# Changing a nanobody against peptide deformylase

The target is peptide deformylase from a Spirochaetota bacterium.

Target sequence: MVTSTQHKLVFYGNKTLRSTAQEITQVTQEIRDLTDEMFAIMHKEQGIGLAAPQIDVPLQLLVIDIRSNKGPMMALINPRITAFSDEKDGYEEGCLSLPGITAEVIRPVGIQVEGIAINEKPVKFEATGLLARVLQHEIDHLNGKLFIDYLEDYKRKELNAQLKKIKKLNR

Starting nanobody, numbered sequentially along the chain: QVQLVESGGGLVQPRGSLRLSCAASGFKVKKGSFSWYRQAPGKEREMVSTIEGGGSNTNYSDSVKGRFTISRDNAKNTVYLHMNSLKPEDTAVYYCNAITGMRNPWGQGTQVTVSS

All structures and outcomes here come from computed predictions, and none is measured.

## Variant 1: T50I, N97F, I99V, N104P

Changing T50I, N97F, I99V and N104P gives a large loss of predicted affinity against the starting design, our first reference. In the binder's CDR3 loop, Ile99 rests against target Ser68 and Leu130, while Asn104 hydrogen-bonds to the target backbone at Gln46, Arg67 and Ser68. Proline lacks both a backbone NH and a side-chain amide, so it could undo those bonds. The variant has no reliable pose in which to check this.

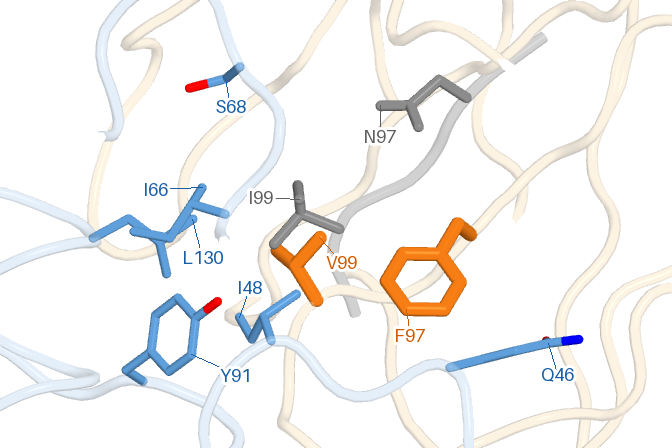
I99V and N97F near target Ser68, Tyr91 and Leu130, with old side chains gray, new ones orange and target residues blue. Throughout, dashed lines are the polar contacts of just the one model drawn; the text follows the consensus of the predictions, so the two can differ.

## Variant 2: I99F, G101S, M102E, R103D

The binder bearing I99F, G101S, M102E and R103D is predicted to stick far worse than the reference. Binder Met102 normally nestles among target Ile48, Glu93, Gly94, Arg133, Val134 and His137, and binder Arg103 hydrogen-bonds to the backbone of target Glu45. Two new acids may be costly in this partly nonpolar site bordered by glutamates, though the variant cannot be placed with confidence.

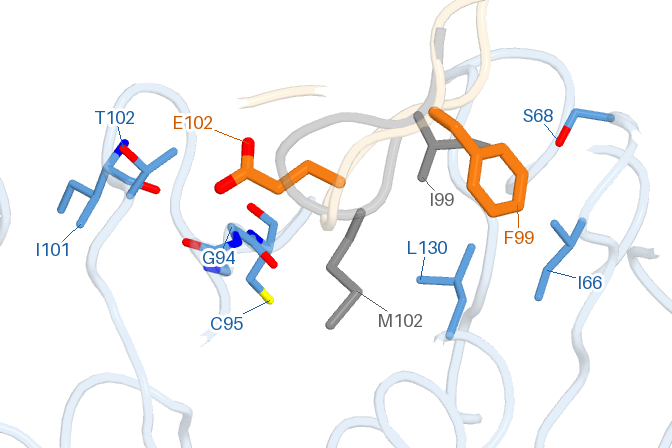
M102E and I99F, laid onto the reference pose, near target Glu93, Gly94 and Leu130.

## Variant 3: I99L, M102K, N104K

Compared with the reference, the I99L, M102K, N104K variant is judged far worse in predicted binding. No dependable complex emerges. Lysine has roughly methionine's reach, but its charged tip may be hard to bury beside target Ile48 and Val134. The second lysine also removes the amide of binder Asn104.

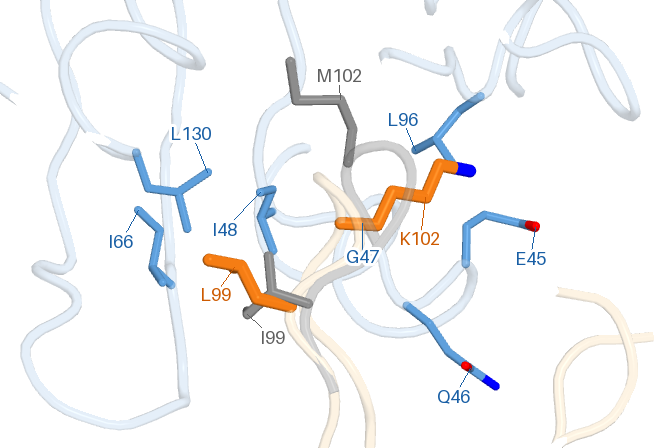
M102K and I99L, overlaid on the reference pose, near target Ile48, Leu96 and Leu130.

## Variant 4: G101Q, P105V

Our model estimates that G101Q with P105V boosts binding. Binder Gly101 only grazes the target from Glu92 to Cys95, whereas Gln101 reaches target Thr102. Valine at binder position 105 brushes target Gln46, as proline does. Elsewhere, binder Met102 gains contact with target Tyr91, and binder Asn104 loses its packing against target Ile48. Added surface or a more adaptable loop could explain the gain. Both changes enter the new reference.

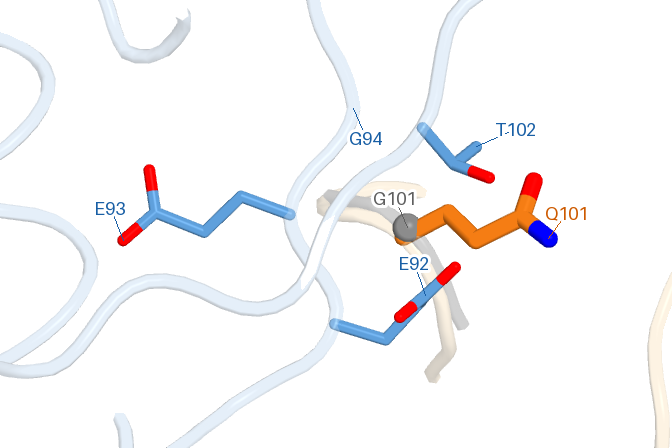
G101Q beside target Glu92, Glu93, Gly94 and Thr102.

## Variant 5: G55T, N104S

G55T with N104S leaves predicted affinity about level, and the reference stays. Binder position 55, in CDR2, makes no lasting contact either way. The reference's Asn104 now hydrogen-bonds to the backbone of target Ile66. Serine loses that bond but keeps the backbone pairing with target Gln46, which suggests that the side-chain bond is dispensable.

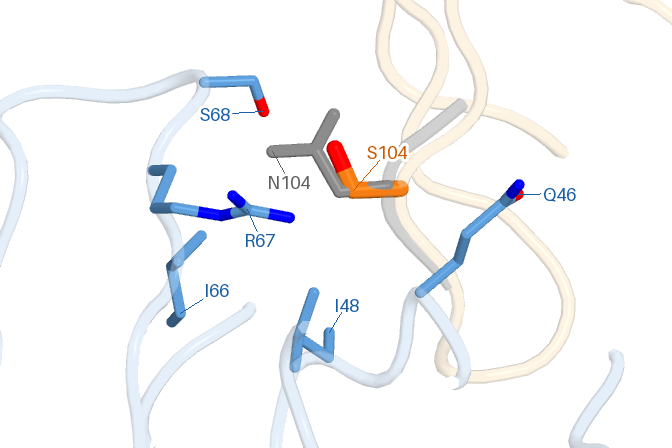
N104S near target Gln46, Ile48 and Ile66.

## Variant 6: S35K, E52N, T100N

With S35K, E52N and T100N, the binder is expected to hold the target less well than the reference does. Binder Glu52 hydrogen-bonds to target Asn69, a contact that the shorter, neutral asparagine loses. Little seems to compensate: the new Lys35 only skims target Ser68, and binder position 100 stays at the fringe of target Tyr91.

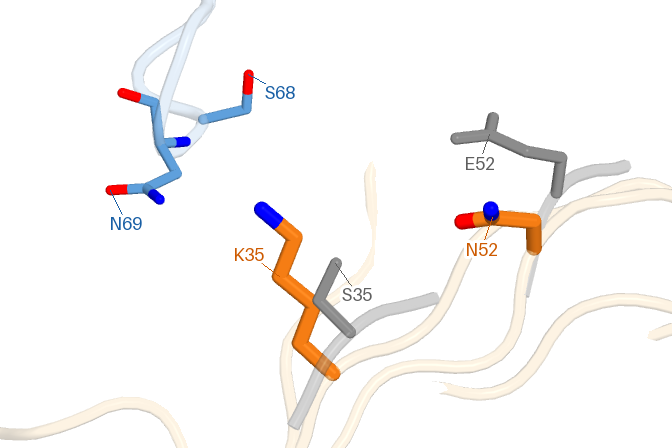
S35K and E52N beside target Ser68 and Asn69.

## Variant 7: M102R, N104Y

Set against the reference, the M102R, N104Y variant has far worse computed binding. It yields no trustworthy pose. Arginine brings a broad, charged group to the pocket occupied by binder Met102, and tyrosine puts a ring where binder Asn104 approaches the target backbone. Either could prevent the loop from seating.

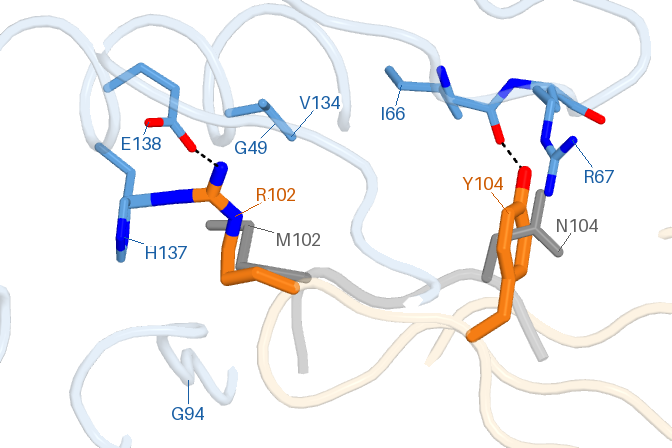
M102R and N104Y near target Ile66, Arg67, Val134 and His137.

## Variant 8: S35H, T50I, I99T, R103L

The model estimates that S35H, T50I, I99T and R103L together leave binding about unchanged. Binder Thr99 trades packing against target Leu130 for a hydrogen bond to target Ser68. Binder Leu103 gives up arginine's bond to target Glu45 and keeps only light contacts, while binder His35 and Ile50 graze target Asn69. Positions 99 and 103 appear to have some latitude, although gains and losses may cancel. None of these changes is kept.

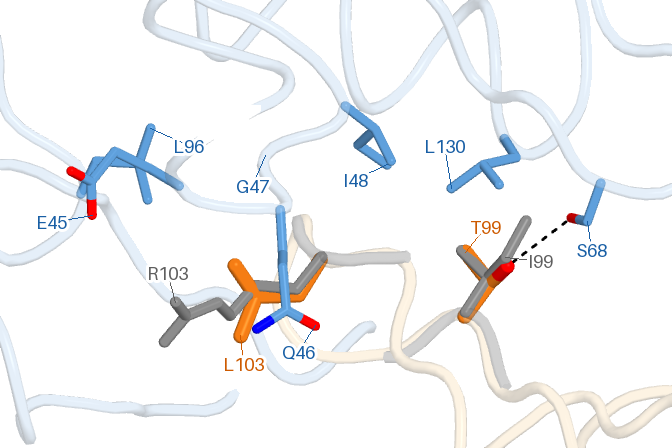
I99T and R103L near target Glu45, Gln46, Ser68 and Leu130.

## Variant 9: T50K, N97R, I99E, M102L

The changes T50K, N97R, I99E and M102L bring a steep fall in predicted affinity. In the reference, binder Asn97 hydrogen-bonds to target Ser68, and binder Ile99 lies against target Leu130. The variant puts charges at both positions and a branched side chain in place of flexible Met102. With no convincing pose, we cannot tell whether leucine alone would fit the pocket.

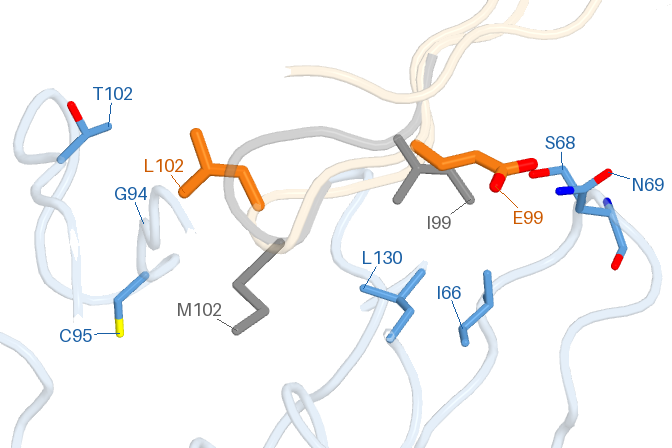
M102L and I99E, placed on the reference pose, near target Ser68, Gly94 and Leu130.

## Variant 10: N97Q, I99M, Q101N

The binder carrying N97Q, I99M and Q101N is predicted to attach more weakly than the reference. Its Gln97 loses the hydrogen bond to target Ser68, and its Met99 leaves target Leu130 for Ile48, Ser68 and Asn69. Binder Asn101 still meets target Thr102 and adds a bond to the backbone of target Glu92. The new contacts apparently do not repay the lost ones.

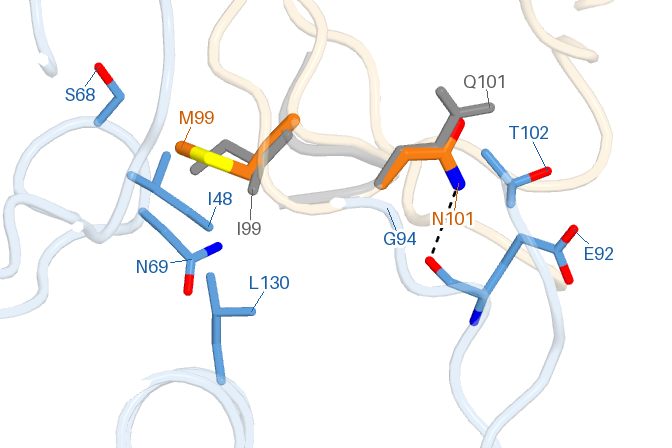
I99M and Q101N among target Ile48, Ser68, Glu92, Thr102 and Leu130.

## Variant 11: T100H, N104S

Weighed against the reference, the T100H, N104S variant comes out worse in modelled binding. Binder Ser104 keeps the backbone bond to target Gln46, as in variant 5, so suspicion falls on binder His100. Yet histidine, like threonine, hardly meets target Tyr91, and the contacts do not explain the loss.

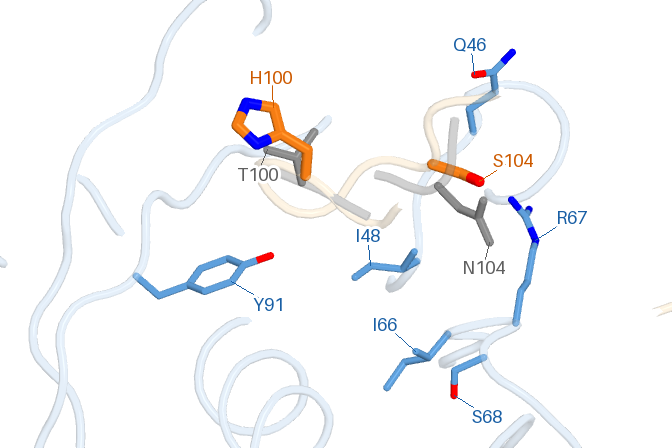
N104S and T100H near target Gln46, Ile66 and Tyr91.

## Variant 12: Q101S, N104S

By our model's estimate, Q101S with N104S makes little difference to binding. Binder Ser101 gives up packing against target Thr102 but pairs its backbone with that of target Gly94. Binder Ser104 again holds target Gln46. Main-chain bonds may let small residues suffice here, and the reference remains variant 4.

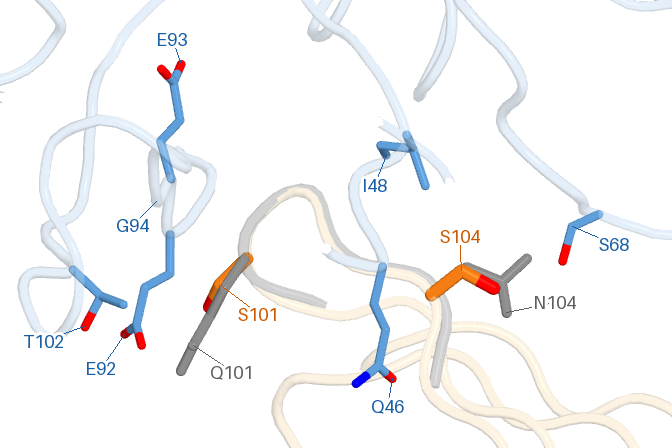
Q101S and N104S beside target Gln46, Gly94 and Thr102.

## Variant 13: N97G, I99L, Q101L, N104Q

Combining N97G, I99L, Q101L and N104Q leads to a loss of predicted affinity. Binder Leu99 retains target Leu130, binder Leu101 meets target Glu92 and Thr102, and binder Gln104 leans on target Arg67. Binder Arg103 even gains a hydrogen bond to target Gln46. However, glycine abandons the bond to target Ser68, and binder Met102 stops packing against target Ile48. These losses may outweigh the additions.

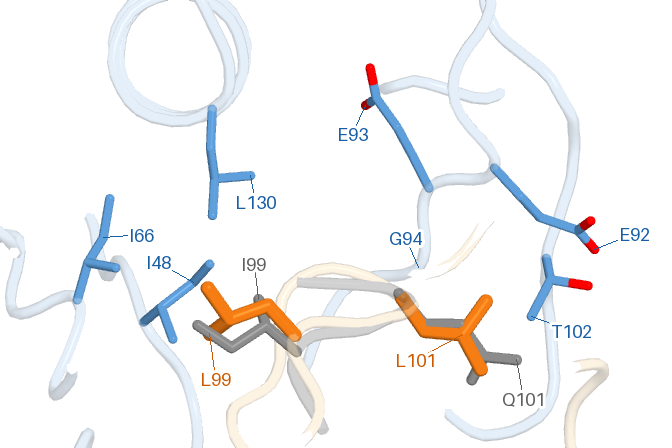
Q101L and I99L near target Glu92, Thr102 and Leu130.

## Variant 14: G53V, R103K, N104S

The binder bearing G53V, R103K and N104S is predicted to stick better than the reference. Its Lys103 and Ser104 both stay on target Gln46, although the bonds to target Glu45 and Ile66 disappear. Binder Val53 has no stable contact, while the binder's framework Met47 gains packing against target Asn69. The contacts offer no clear explanation. Since earlier variants with N104S bring no gain, the other changes probably contribute. All three pass into the new reference.

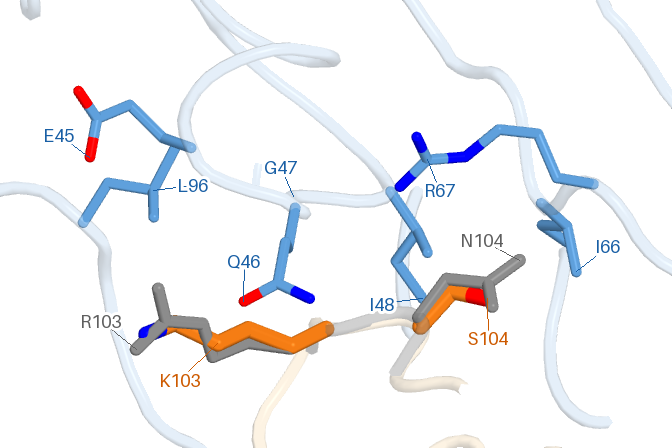
N104S and R103K near target Glu45, Gln46 and Ile66.

## Variant 15: T100D, S104G

Against this reference, the T100D, S104G variant is judged far worse in predicted binding. Binder Gly104 keeps the backbone bond to target Gln46, and binder Asp100 only brushes target Tyr91. Farther away, binder Lys31 loses its packing and salt bridge with target Glu92, despite new contacts with target Ile66 and Arg67 elsewhere. The added acid may disturb that charge pair, or glycine may loosen the loop.

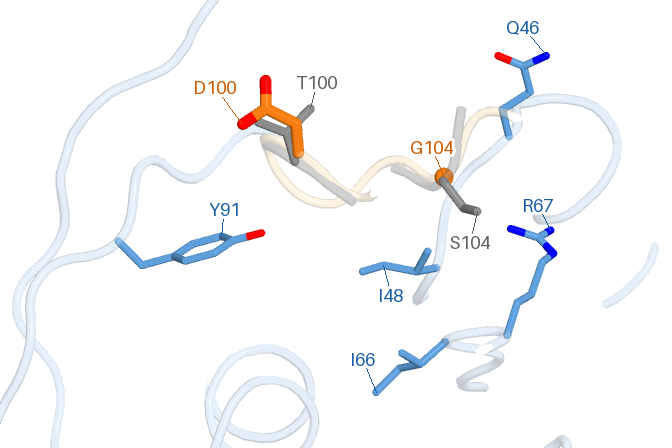
S104G and T100D near target Gln46, Arg67 and Tyr91.

## Variant 16: I99L, T100S, S104D, V105A

Our model estimates that I99L, T100S, S104D and V105A greatly diminish binding. Binder Asp104 gains packing against target Ile48 and Arg67, plus a salt bridge to the latter, and the other changed positions keep their contacts. Binder Tyr37, however, loses its hydrogen bond to the backbone of target Asn69. This hardly accounts for so large a drop, but it shows that a new salt bridge guarantees nothing.

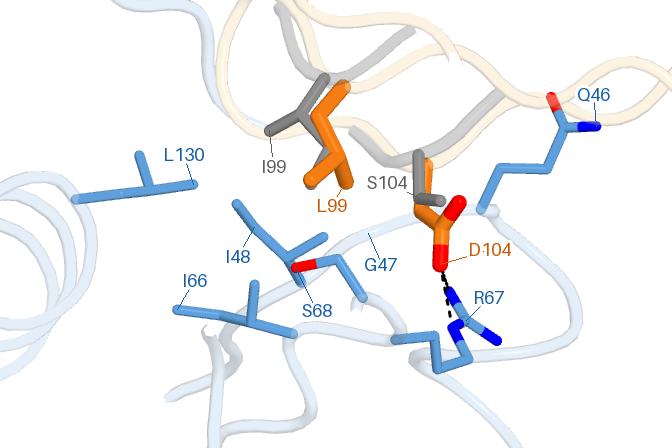
S104D and I99L near target Ile48, Arg67 and Leu130.

## Variant 17: I99Y, S104H, V105L

I99Y, S104H and V105L together produce a large loss in predicted affinity. Binder Tyr99 adds contacts with target Ile66, Arg67 and Tyr91, binder His104 presses against target Ile48 and Arg67, and binder Leu105 has no steady partner. Meanwhile, binder Lys31 leaves target Glu92 for target Glu104, and binder Tyr37 loses its bond to target Asn69. The larger rings may win local contacts by shifting the rest of the binder.

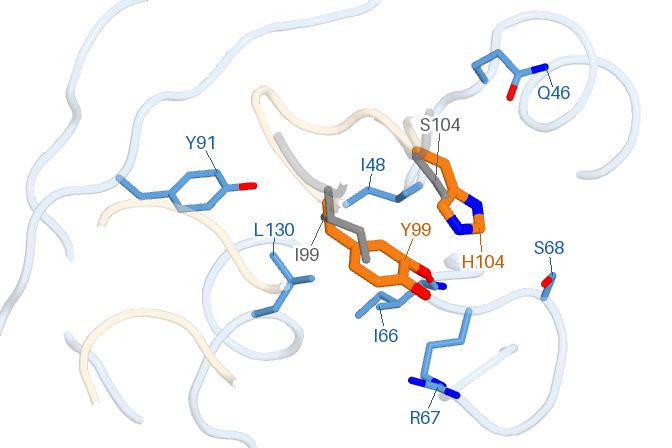
I99Y and S104H among target Ile48, Ile66, Arg67 and Tyr91.

## Variant 18: S33D, F34M, G54L, G55A

With S33D, F34M, G54L and G55A, the binder is expected to grip better than the reference. None of the four original residues has a steady target contact. Binder Leu54 now lies against target Asp89, Tyr91 and Gly129, and binder Asp33 grazes target Leu130, while Met34 and Ala55 of the binder stay clear. Binder Val53 also reaches target Tyr91, and binder Gln101 pairs backbones with target Glu92. Nonpolar cover for the tyrosine ring is a plausible cause, though no change is isolated. All four are kept.

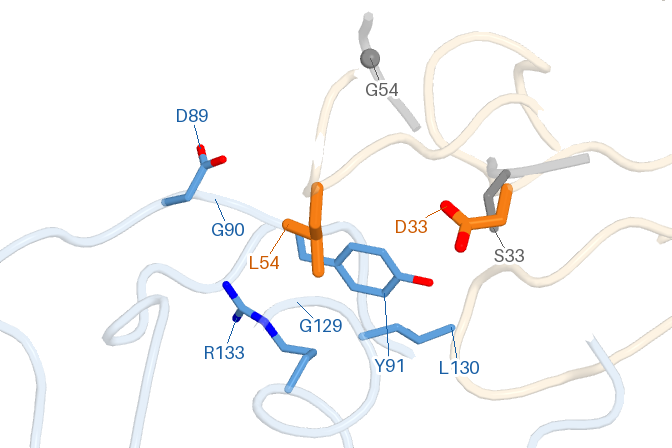
G54L and S33D, with the old binder laid onto the new pose, near target Asp89, Tyr91, Gly129 and Leu130.

## The resulting design

Variant 18 is the best overall, with far better predicted binding than the start and a confidently modelled interface. It carries S33D, F34M, G53V, G54L, G55A, G101Q, R103K, N104S and P105V.

Final sequence: QVQLVESGGGLVQPRGSLRLSCAASGFKVKKGDMSWYRQAPGKEREMVSTIEVLASNTNYSDSVKGRFTISRDNAKNTVYLHMNSLKPEDTAVYYCNAITQMKSVWGQGTQVTVSS

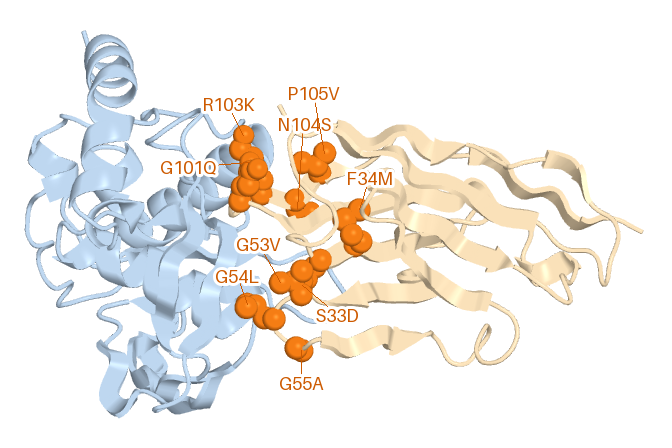
The whole final complex, with the target pale blue, the binder pale orange and side chains that differ from the start as orange spheres.

## What this target wants from a binder

The predictions favor a CDR3 anchored by Met102 among target Ile48, Val134 and His137, with backbone bonds from binder positions 101, 102 and 104 to target Glu92, Ile48 and Gln46, respectively. Around that anchor, they favor glutamine at 101, lysine at 103 and a small polar residue at 104, although Ser101 and Leu103 can be tolerated. Binder Asn97, Ile99 and Thr100 seem worth keeping, with the isoleucine against target Leu130.

Beyond CDR3, the favored design has aliphatic side chains at binder positions 53 and 54 against target Tyr91. It also preserves the salt bridge from binder Lys31 to target Glu92 and the hydrogen bond from binder Tyr37 to target Asn69.

The predictions discourage replacing binder Met102, putting an aromatic or acidic residue at 99, and using proline, glycine, charge or bulk at 104. Because every variant combines changes, these preferences are inferences, and any new contact should be weighed against what the rest of the interface loses.